# Side-chain edits in a minibinder against an archaeal archease

## The starting design

The starting design was a helical minibinder of 85 residues, modelled against an archease domain-containing protein from Archaea. It sat across part of a target helix and the loops nearby.

Target sequence: MTYRHLEHMTDAFIEVTGQTLEEAFETAGTAVVDTIFDIKSVEKKTVKKIEIKTRDLNNLLYSWLEEIIILTITDGFVGASFEVSIDKSQEYVLHATIHGEEIDFQKHHFKLEIKAPTFHLMEIKQEKPIVMRFLLDL

Starting binder sequence: SKEKEERLEFVLEQIKKHFEELKRLAKNLGEKAKKYTKQIIEAAGKDKELRKKVILFFFHLLRNAEEFLKMNPDQVYEKAKELLQ

Computed backbone of the complex, before any changes:
């Protein structure tokens, strides 16, 4: 399960891979936090739980990325690891448990502000492996 | 709105009030600095945009510690007002 930054002039363009859709979403959460902070500095002291429901997969990814950004820099809870389950019936339902801790301004080194995710250049390839690409507006 | 402006002013007053302890954050010291950063974030209440700007302000303070260490409380108030608006 890996992620990498792709070349972009002004924004963070990220590619994640996973063996499952859930693993790809978990890696996307890691990538977002690691863009904002050094995720290696984040300890797993407490948990936050999230539920997201959308009609399509691109909106599910957008909402997931947005929720992580808000949780991190608005709520001040920094995720170290992410456990995701995704069910699909008439709609996508994502449940997540995020292990992390409250922001610590001396311990956690701020790297970069993310303003929002975008749908621009968003791509989800449900192949083997699953590949997702997304652009974060800086 | 009037409520948003009052909340911003309350946050700014808390930053000014606790600035000497916040300087400990810039020097990478002190439990009081941690206490006051939390109190100021909570002073932003449920205004999510303001909470984000307050969190970013504290990181800006750490990145620019040399500049902030030279400021008096009125100077930090005006700088914070610029950054939090």
């Amino acid at each position: 399960m890996t992620y990498r930054h792709l070349e972009h002039m002004t924004d963070a363009f990220i590619e994640v891979t996973g063996q499952t859709l859930e693993e790809a979403f978990e890696t996307a959460g890691t990538a977002v936090v690691d863009t904002i902070f050094d995720i290696k500095s984040v300890e797993k002291k407490t948990v936050k739980k999230i539920e997201i429901k959308t009609r399509d997969l691109n909106n599910l990814l957008y909402s997931w990325l947005e929720e992580i950004i808000i949780l991190t820099i608005t709520d001040g809870f920094v995720g170290a690891s992410f456990e995701v389950s995704i069910d699909k019936s008439q709609e996508y339902v994502l449940h997540a448990t995020i292990h992390g801790e409250e922001i610590d301004f001396q311990k956690h080194h701020f790297k970069l502000e993310i303003k929002a995710p975008t749908f621009h250049l968003m791509e989800i390839k449900q192949e083997k492996p699953i590949v997702m690409r997304f652009l974060l507006d800086l | 709105s009037k409520e948003k402006e009052e909340r911003l002013e309350f946050v700014l007053e808390q930053i000014k009030k606790h600035f000497e302890e916040l300087k400990r954050l810039a020097k990478n010291l002190g439990e009081k600095a941690k206490k006051y950063t939390k109190q100021i974030i909570e002073a932003a209440g449920k205004d999510k945009e303001l909470r984000k700007k307050v969190i970013l302000f504290f990181f800006h303070l750490l990145r620019n510690a040399e500049e902030f260490l030279k400021m008096n409380p009125d100077q930090v108030y005006e700088k914070a007002k610029e950054l939090l608006q």

The binder's third helix supplied much of the interface. Its I55, F58, F59 and L62 gathered around the ring of target F105, joined by L25 from the first helix and T37 and I41 from the second. Binder K48, R51 and K52 met the target helix at I73 and T74, while binder L56 reached from that helix to target F110 and E113. Salt bridges linked binder K34 to target D104 and binder K38 to target E102.

All structures and effects described here came from comparing computed models, and none was measured. Each design was made from, and compared with, the best one so far, called the template.

## N28D/R51K

N28D/R51K left the binder with weaker predicted binding. In the template, binder N28 lay in a loop and grazed target Q106, while binder R51 hydrogen-bonded to the backbone of target T74. The variant could not be placed reliably on the target. The shorter lysine may have missed that backbone, or the aspartate's charge may have been unwelcome, but the two effects could not be separated. Neither edit was kept.

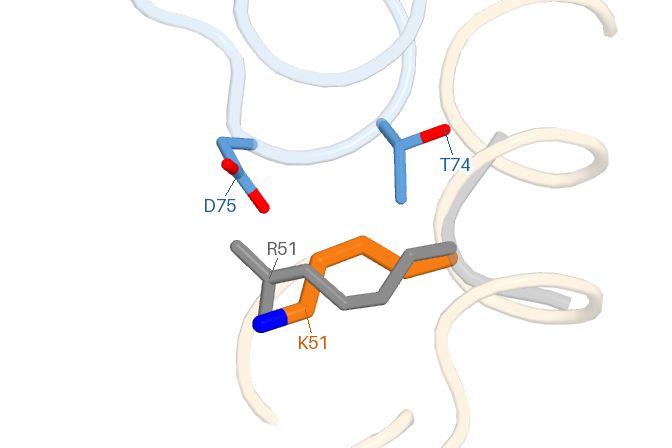
R51K near target T74 and D75, with the variant laid onto the template's pose, the old side chain gray, the new one orange and target residues blue. Each close-up shows one of several predicted models, with close polar atoms joined by dashes; the discussion ignores those that don't recur across predictions.

## I55N

When I55N was put into the binder, predicted affinity fell. Binder I55 had packed against target I73, T74 and F105, spanning the helix and loop parts of the site. Asparagine is similar in size, but its amide needs hydrogen-bond partners that this largely nonpolar patch probably could not supply. No dependable pose emerged, and I55 stayed.

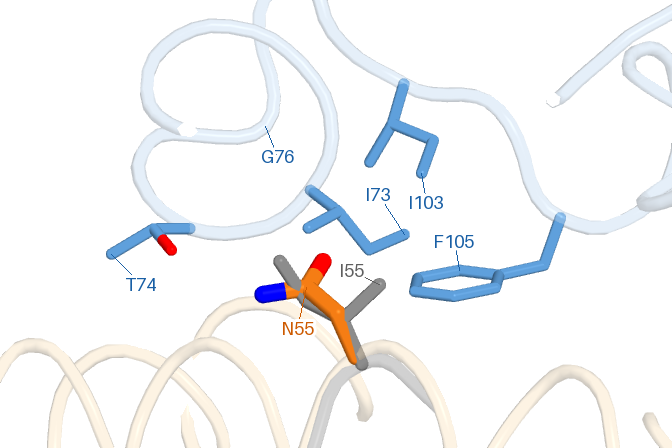
I55N overlaid on the template's pose, among target I73, T74, G76, I103 and F105.

## T37Q/F58W

T37Q/F58W was tried, and modelled binding dropped sharply. Binder T37 and F58 had both rested against target F105, and the variant had no convincing placement. Both replacements are larger, so crowding around the target ring is a plausible cause, though either edit could have been responsible. The template was unchanged.

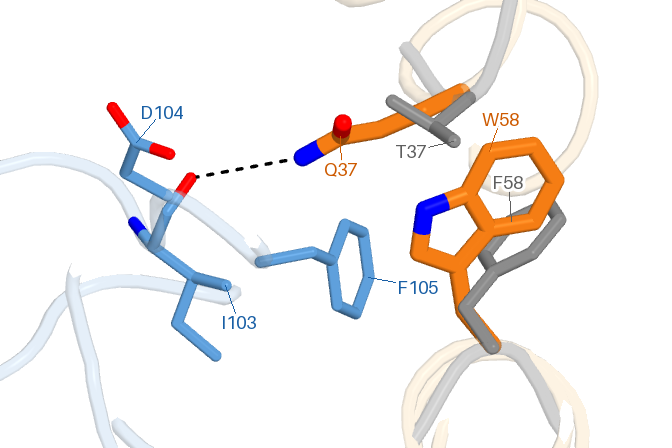
T37Q/F58W beside target I103, D104 and F105.

## N28G

N28G appeared to improve predicted binding. Binder position 28 made only glancing contact with target Q106 both before and after, so the contacts did not explain the gain. Glycine can adopt backbone angles that are difficult for other residues, and it may have eased the turn between the first two helices. This design became the template.

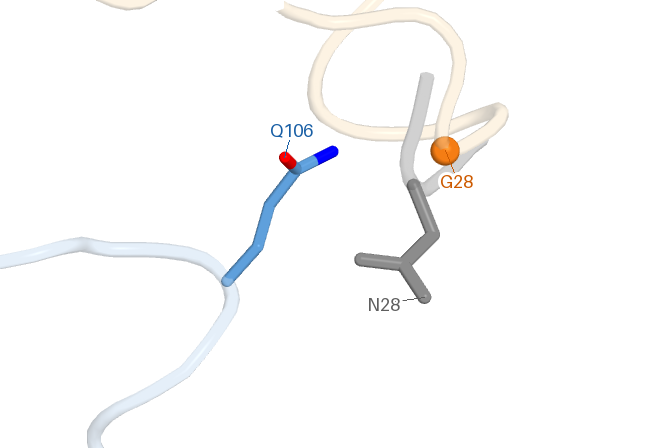
N28G next to target Q106.

## F59M

What F59M did to predicted binding, relative to the template, was reduce it greatly. The ring of binder F59 had packed against target F37, I103, F105 and F110, a hydrophobic cluster rich in aromatics. Methionine is also nonpolar, but its slender, flexible chain may have fitted the cluster less firmly. The variant's position on the target was uncertain, and the edit was dropped.

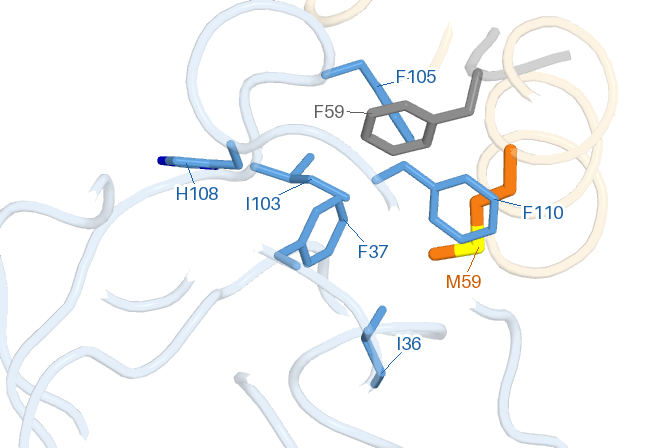
F59M among target I36, F37, I103, F105, H108 and F110.

## F58M

F58M left an about equally good binder in the prediction. Methionine lay against target F105 as the phenylalanine had, suggesting that binder position 58 did not need an aromatic ring. The same substitution thus had very different consequences at adjacent positions. With no clear gain, F58 remained.

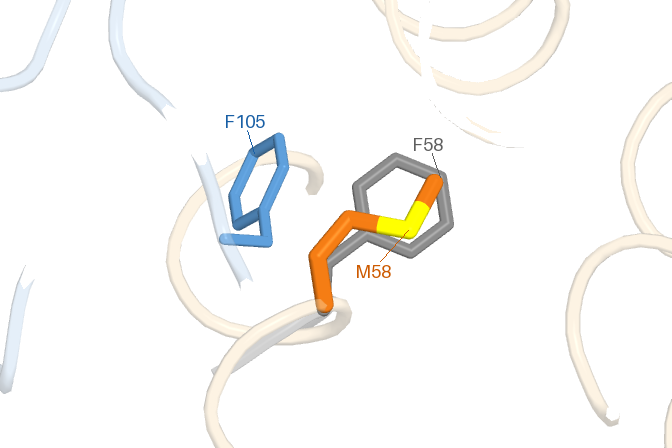
F58M beside target F105.

## L29E

When L29E was introduced, computed affinity rose. In this template, binder L29 only brushed target Q106 from the loop, and glutamate did the same. The contacts offered no explanation, although a charged side chain may suit a partly exposed loop better than leucine does. The template now carried N28G/L29E.

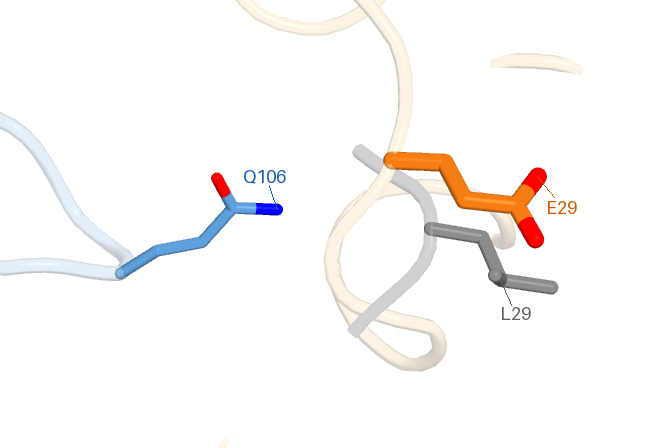
L29E next to target Q106.

## I55V/F59L

With I55V/F59L, modelled binding dropped steeply. Binder I55 had touched target I73, T74, I103 and F105, while binder F59 occupied the adjoining aromatic cluster. Both edits preserved nonpolar character while removing volume, which may have loosened the centre of the interface. No trustworthy pose was found, and the pair was discarded without either edit's share being known.

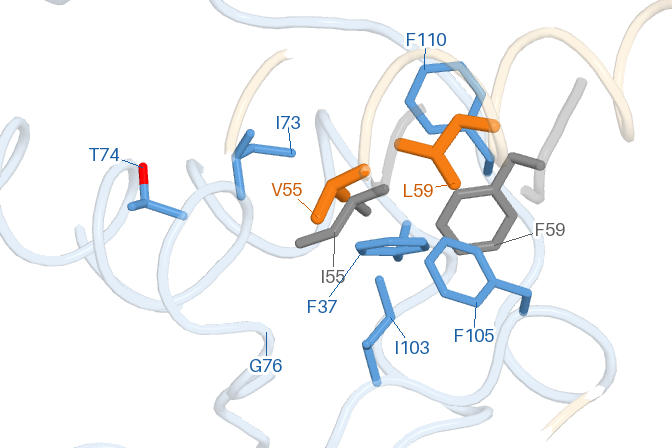
I55V/F59L among target F37, I73, T74, G76, I103, F105 and F110.

## F59I

F59I appeared to have almost no effect on predicted binding. Isoleucine still packed against target F105 and F110 but no longer reached target F37 or I103. Elsewhere, binder R51 gained a hydrogen bond to the backbone of target D75, binder L25 lost its backbone hydrogen bond to target Q106, and binder L56 lost contact with target F110.

The new bond may have offset some losses, and a branched side chain may have held its place better than methionine. Size alone evidently did not govern this position. The template kept F59.

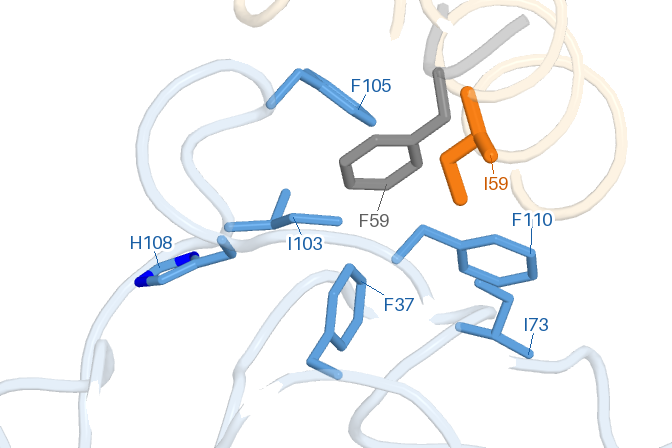
F59I among target F37, I73, I103, F105, H108 and F110.

## F58L

What F58L did to computed binding was essentially nothing. Leucine maintained the contact with target F105, and binder L25 gained packing against the same ring. As with methionine, a moderately sized nonpolar residue seemed sufficient at binder position 58. The edit was not carried forward.

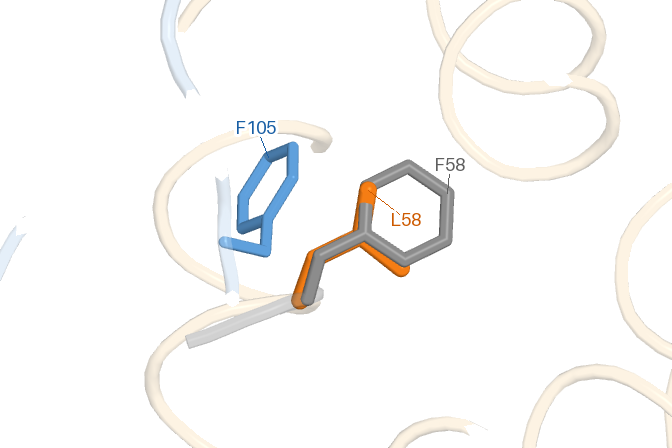
F58L beside target F105.

## K52E

K52E left a design predicted to bind more weakly. Binder K52 had packed against target I73 and formed a salt bridge with target E113. Reversing its charge would turn that attraction into repulsion, which may explain why the binder adopted a different pose. There, E52 lay against target K115 but also near the negative charge of target D137. Lysine was retained.

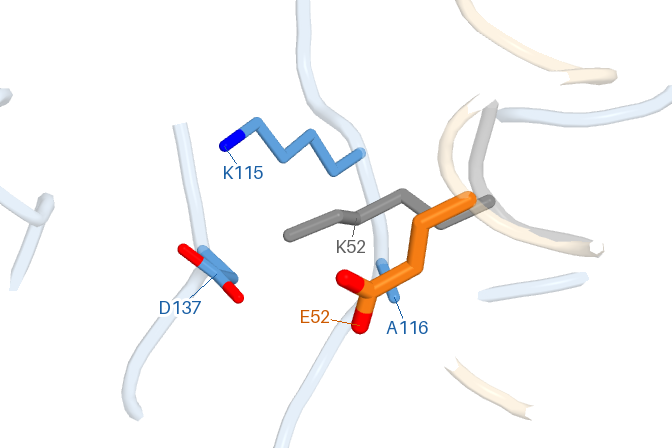
K52E near target K115, A116 and D137, with the old binder laid onto the new pose.

## L56K

When L56K was put into the binder, predicted affinity fell a long way. Binder L56 had nestled against target I73, F110 and E113. Although lysine might in principle pair with that glutamate, placing a charge against the isoleucine and phenylalanine probably cost more than it returned. The variant had no well-defined placement and was set aside.

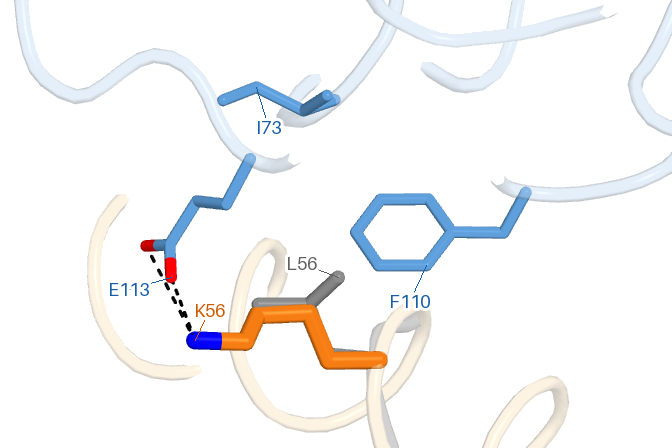
L56K among target I73, F110 and E113.

## R51H

R51H was tried, and binding dropped in the model. The hydrogen bond from binder R51 to the backbone of target T74 disappeared, and the binder sat differently, with histidine just grazing target E66. Histidine probably lacked the reach to replace arginine as a donor. The template kept R51.

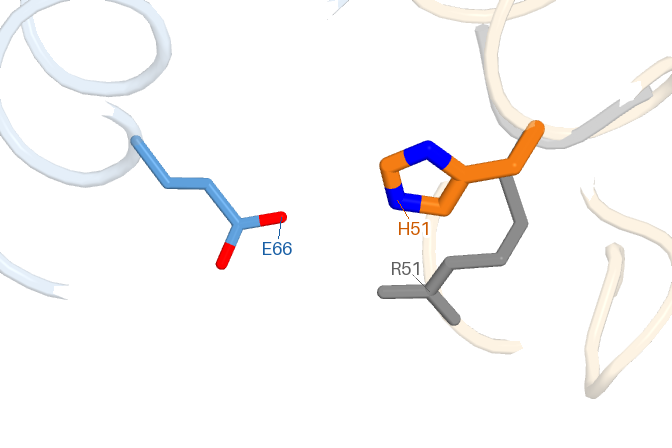
R51H near target E66, with the old binder superimposed on the new pose.

## T37I/F59Y

T37I/F59Y appeared to strengthen predicted binding. Binder Y59 preserved the ring's packing against target F37, I103, F105 and F110 and added a hydrogen bond to the backbone of target H108. Binder I37 touched target F105 as threonine had, now with a wholly nonpolar side chain.

Tyrosine's hydroxyl can anchor a ring at the polar rim of a pocket, and isoleucine suits an aromatic neighbour. Either or both may have helped, since neither was tested alone. Both entered the template.

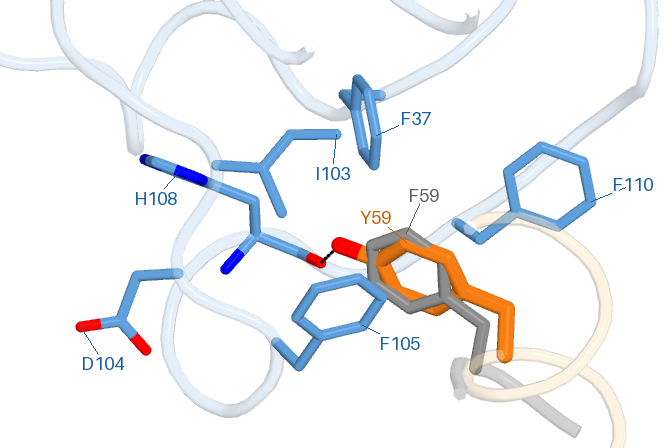
F59Y among target F37, I103, D104, F105, H108 and F110.

## L56K on the T37I/F59Y template

The effect of L56K on the updated template was a large reduction in predicted binding. Binder L56 had packed against target I73 and F110, whereas lysine met target I114 in an altered pose. A heavy loss in both backgrounds supported the inference that this position needed a nonpolar side chain, and L56 stayed.

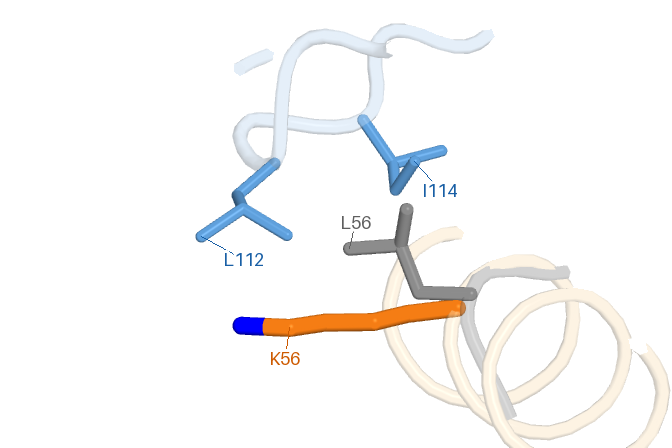
L56K near target L112 and I114, with the old binder laid onto the new pose.

## K52R

K52R left a far weaker binder, according to the prediction. In this template, binder K52 lay against target I73 and T74. With arginine the pose changed, and the residue made no consistent target contact. Positive charge alone was therefore insufficient, perhaps because the broad guanidinium group fitted poorly where lysine's narrow chain had lain. The edit was not kept.

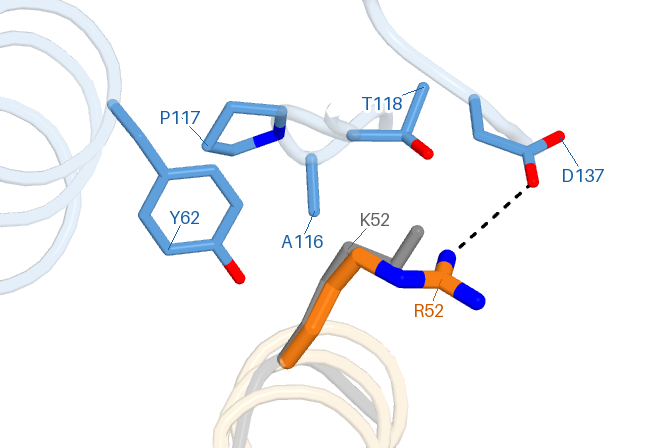
K52R near target Y62, A116, P117, T118 and D137, with the old binder overlaid on the new pose.

## F58L/Y59R

When F58L/Y59R was introduced, expected affinity fell sharply. Binder F58 had touched target F105, and binder Y59 had filled the aromatic cluster while bonding to the backbone of target H108. The variant could not be positioned with confidence. Because F58L alone had been neutral in an earlier template, the charged arginine in a hydrophobic site was the likelier cause. Neither edit was retained.

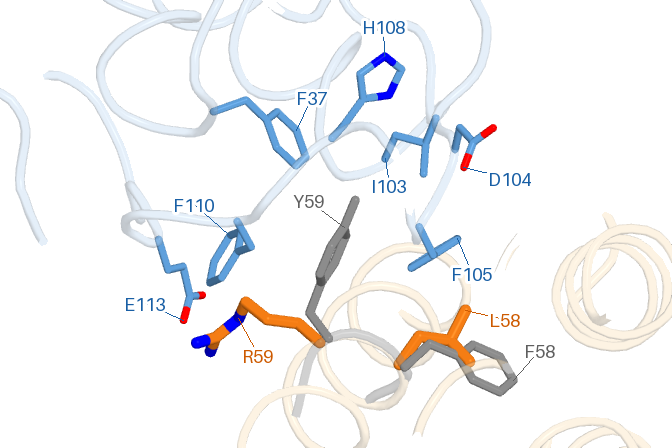
F58L/Y59R laid onto the template's pose, among target F37, I103, D104, F105, H108, F110 and E113.

## F58I

F58I was tried, and modelled binding rose. Isoleucine kept the packing against target F105, while binder K34 lost its packing against target D104 and Q106 and its hydrogen bond to the latter. These changes did not account for the gain. The compact side chain may have fitted well alongside binder I37 and Y59, which were absent when methionine and leucine were tested singly. The edit was kept.

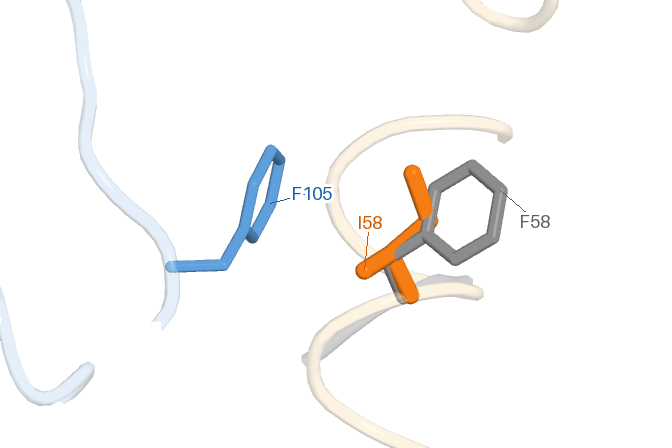
F58I beside target F105.

## The design carrying N28G/L29E/T37I/F58I/F59Y

This combination was the best overall, with a confidently modelled interface and far better predicted binding than the starting design.

Final binder sequence: SKEKEERLEFVLEQIKKHFEELKRLAKGEGEKAKKYIKQIIEAAGKDKELRKKVILFIYHLLRNAEEFLKMNPDQVYEKAKELLQ

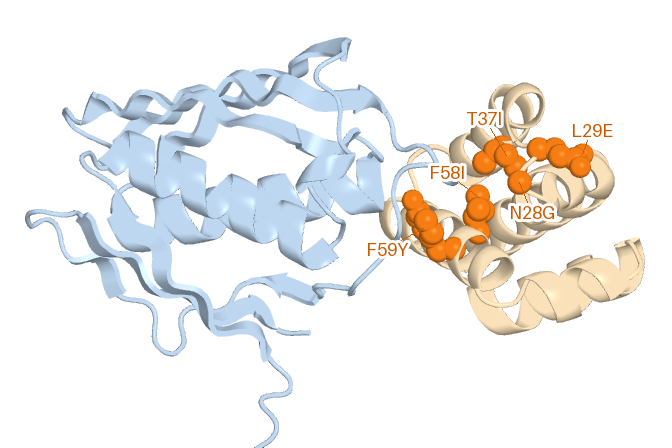
The whole final complex, with the target pale blue, the binder pale orange and side chains that differ from the start shown as orange spheres.

## What this target wants from a binder

The predictions favored a nonpolar enclosure for target F105, built from binder L25, I37, I41, I55, I58, Y59 and L62. Binder position 58 accepted several hydrophobic residues, with isoleucine in the best design. At binder position 59, tyrosine combined aromatic packing with a hydrogen bond to the backbone of target H108, and isoleucine was tolerated in place of phenylalanine.

Along the target helix, the models preferred binder R51 for reaching the backbone, lysine in particular at 52, and nonpolar side chains at 55 and 56. Binder K34 and K38 supplied positive partners for target D104 and E102. In the binder loop near target Q106, glycine at 28 and glutamate at 29 were favored despite little side-chain contact.

The predictions argued against a polar residue at binder position 55, a charge at 56, histidine at 51, glutamate or arginine at 52, and methionine or probably arginine at 59. They also disfavored the paired edits T37Q/F58W and I55V/F59L, suggesting that the enclosure depended on side-chain shape as well as hydrophobicity.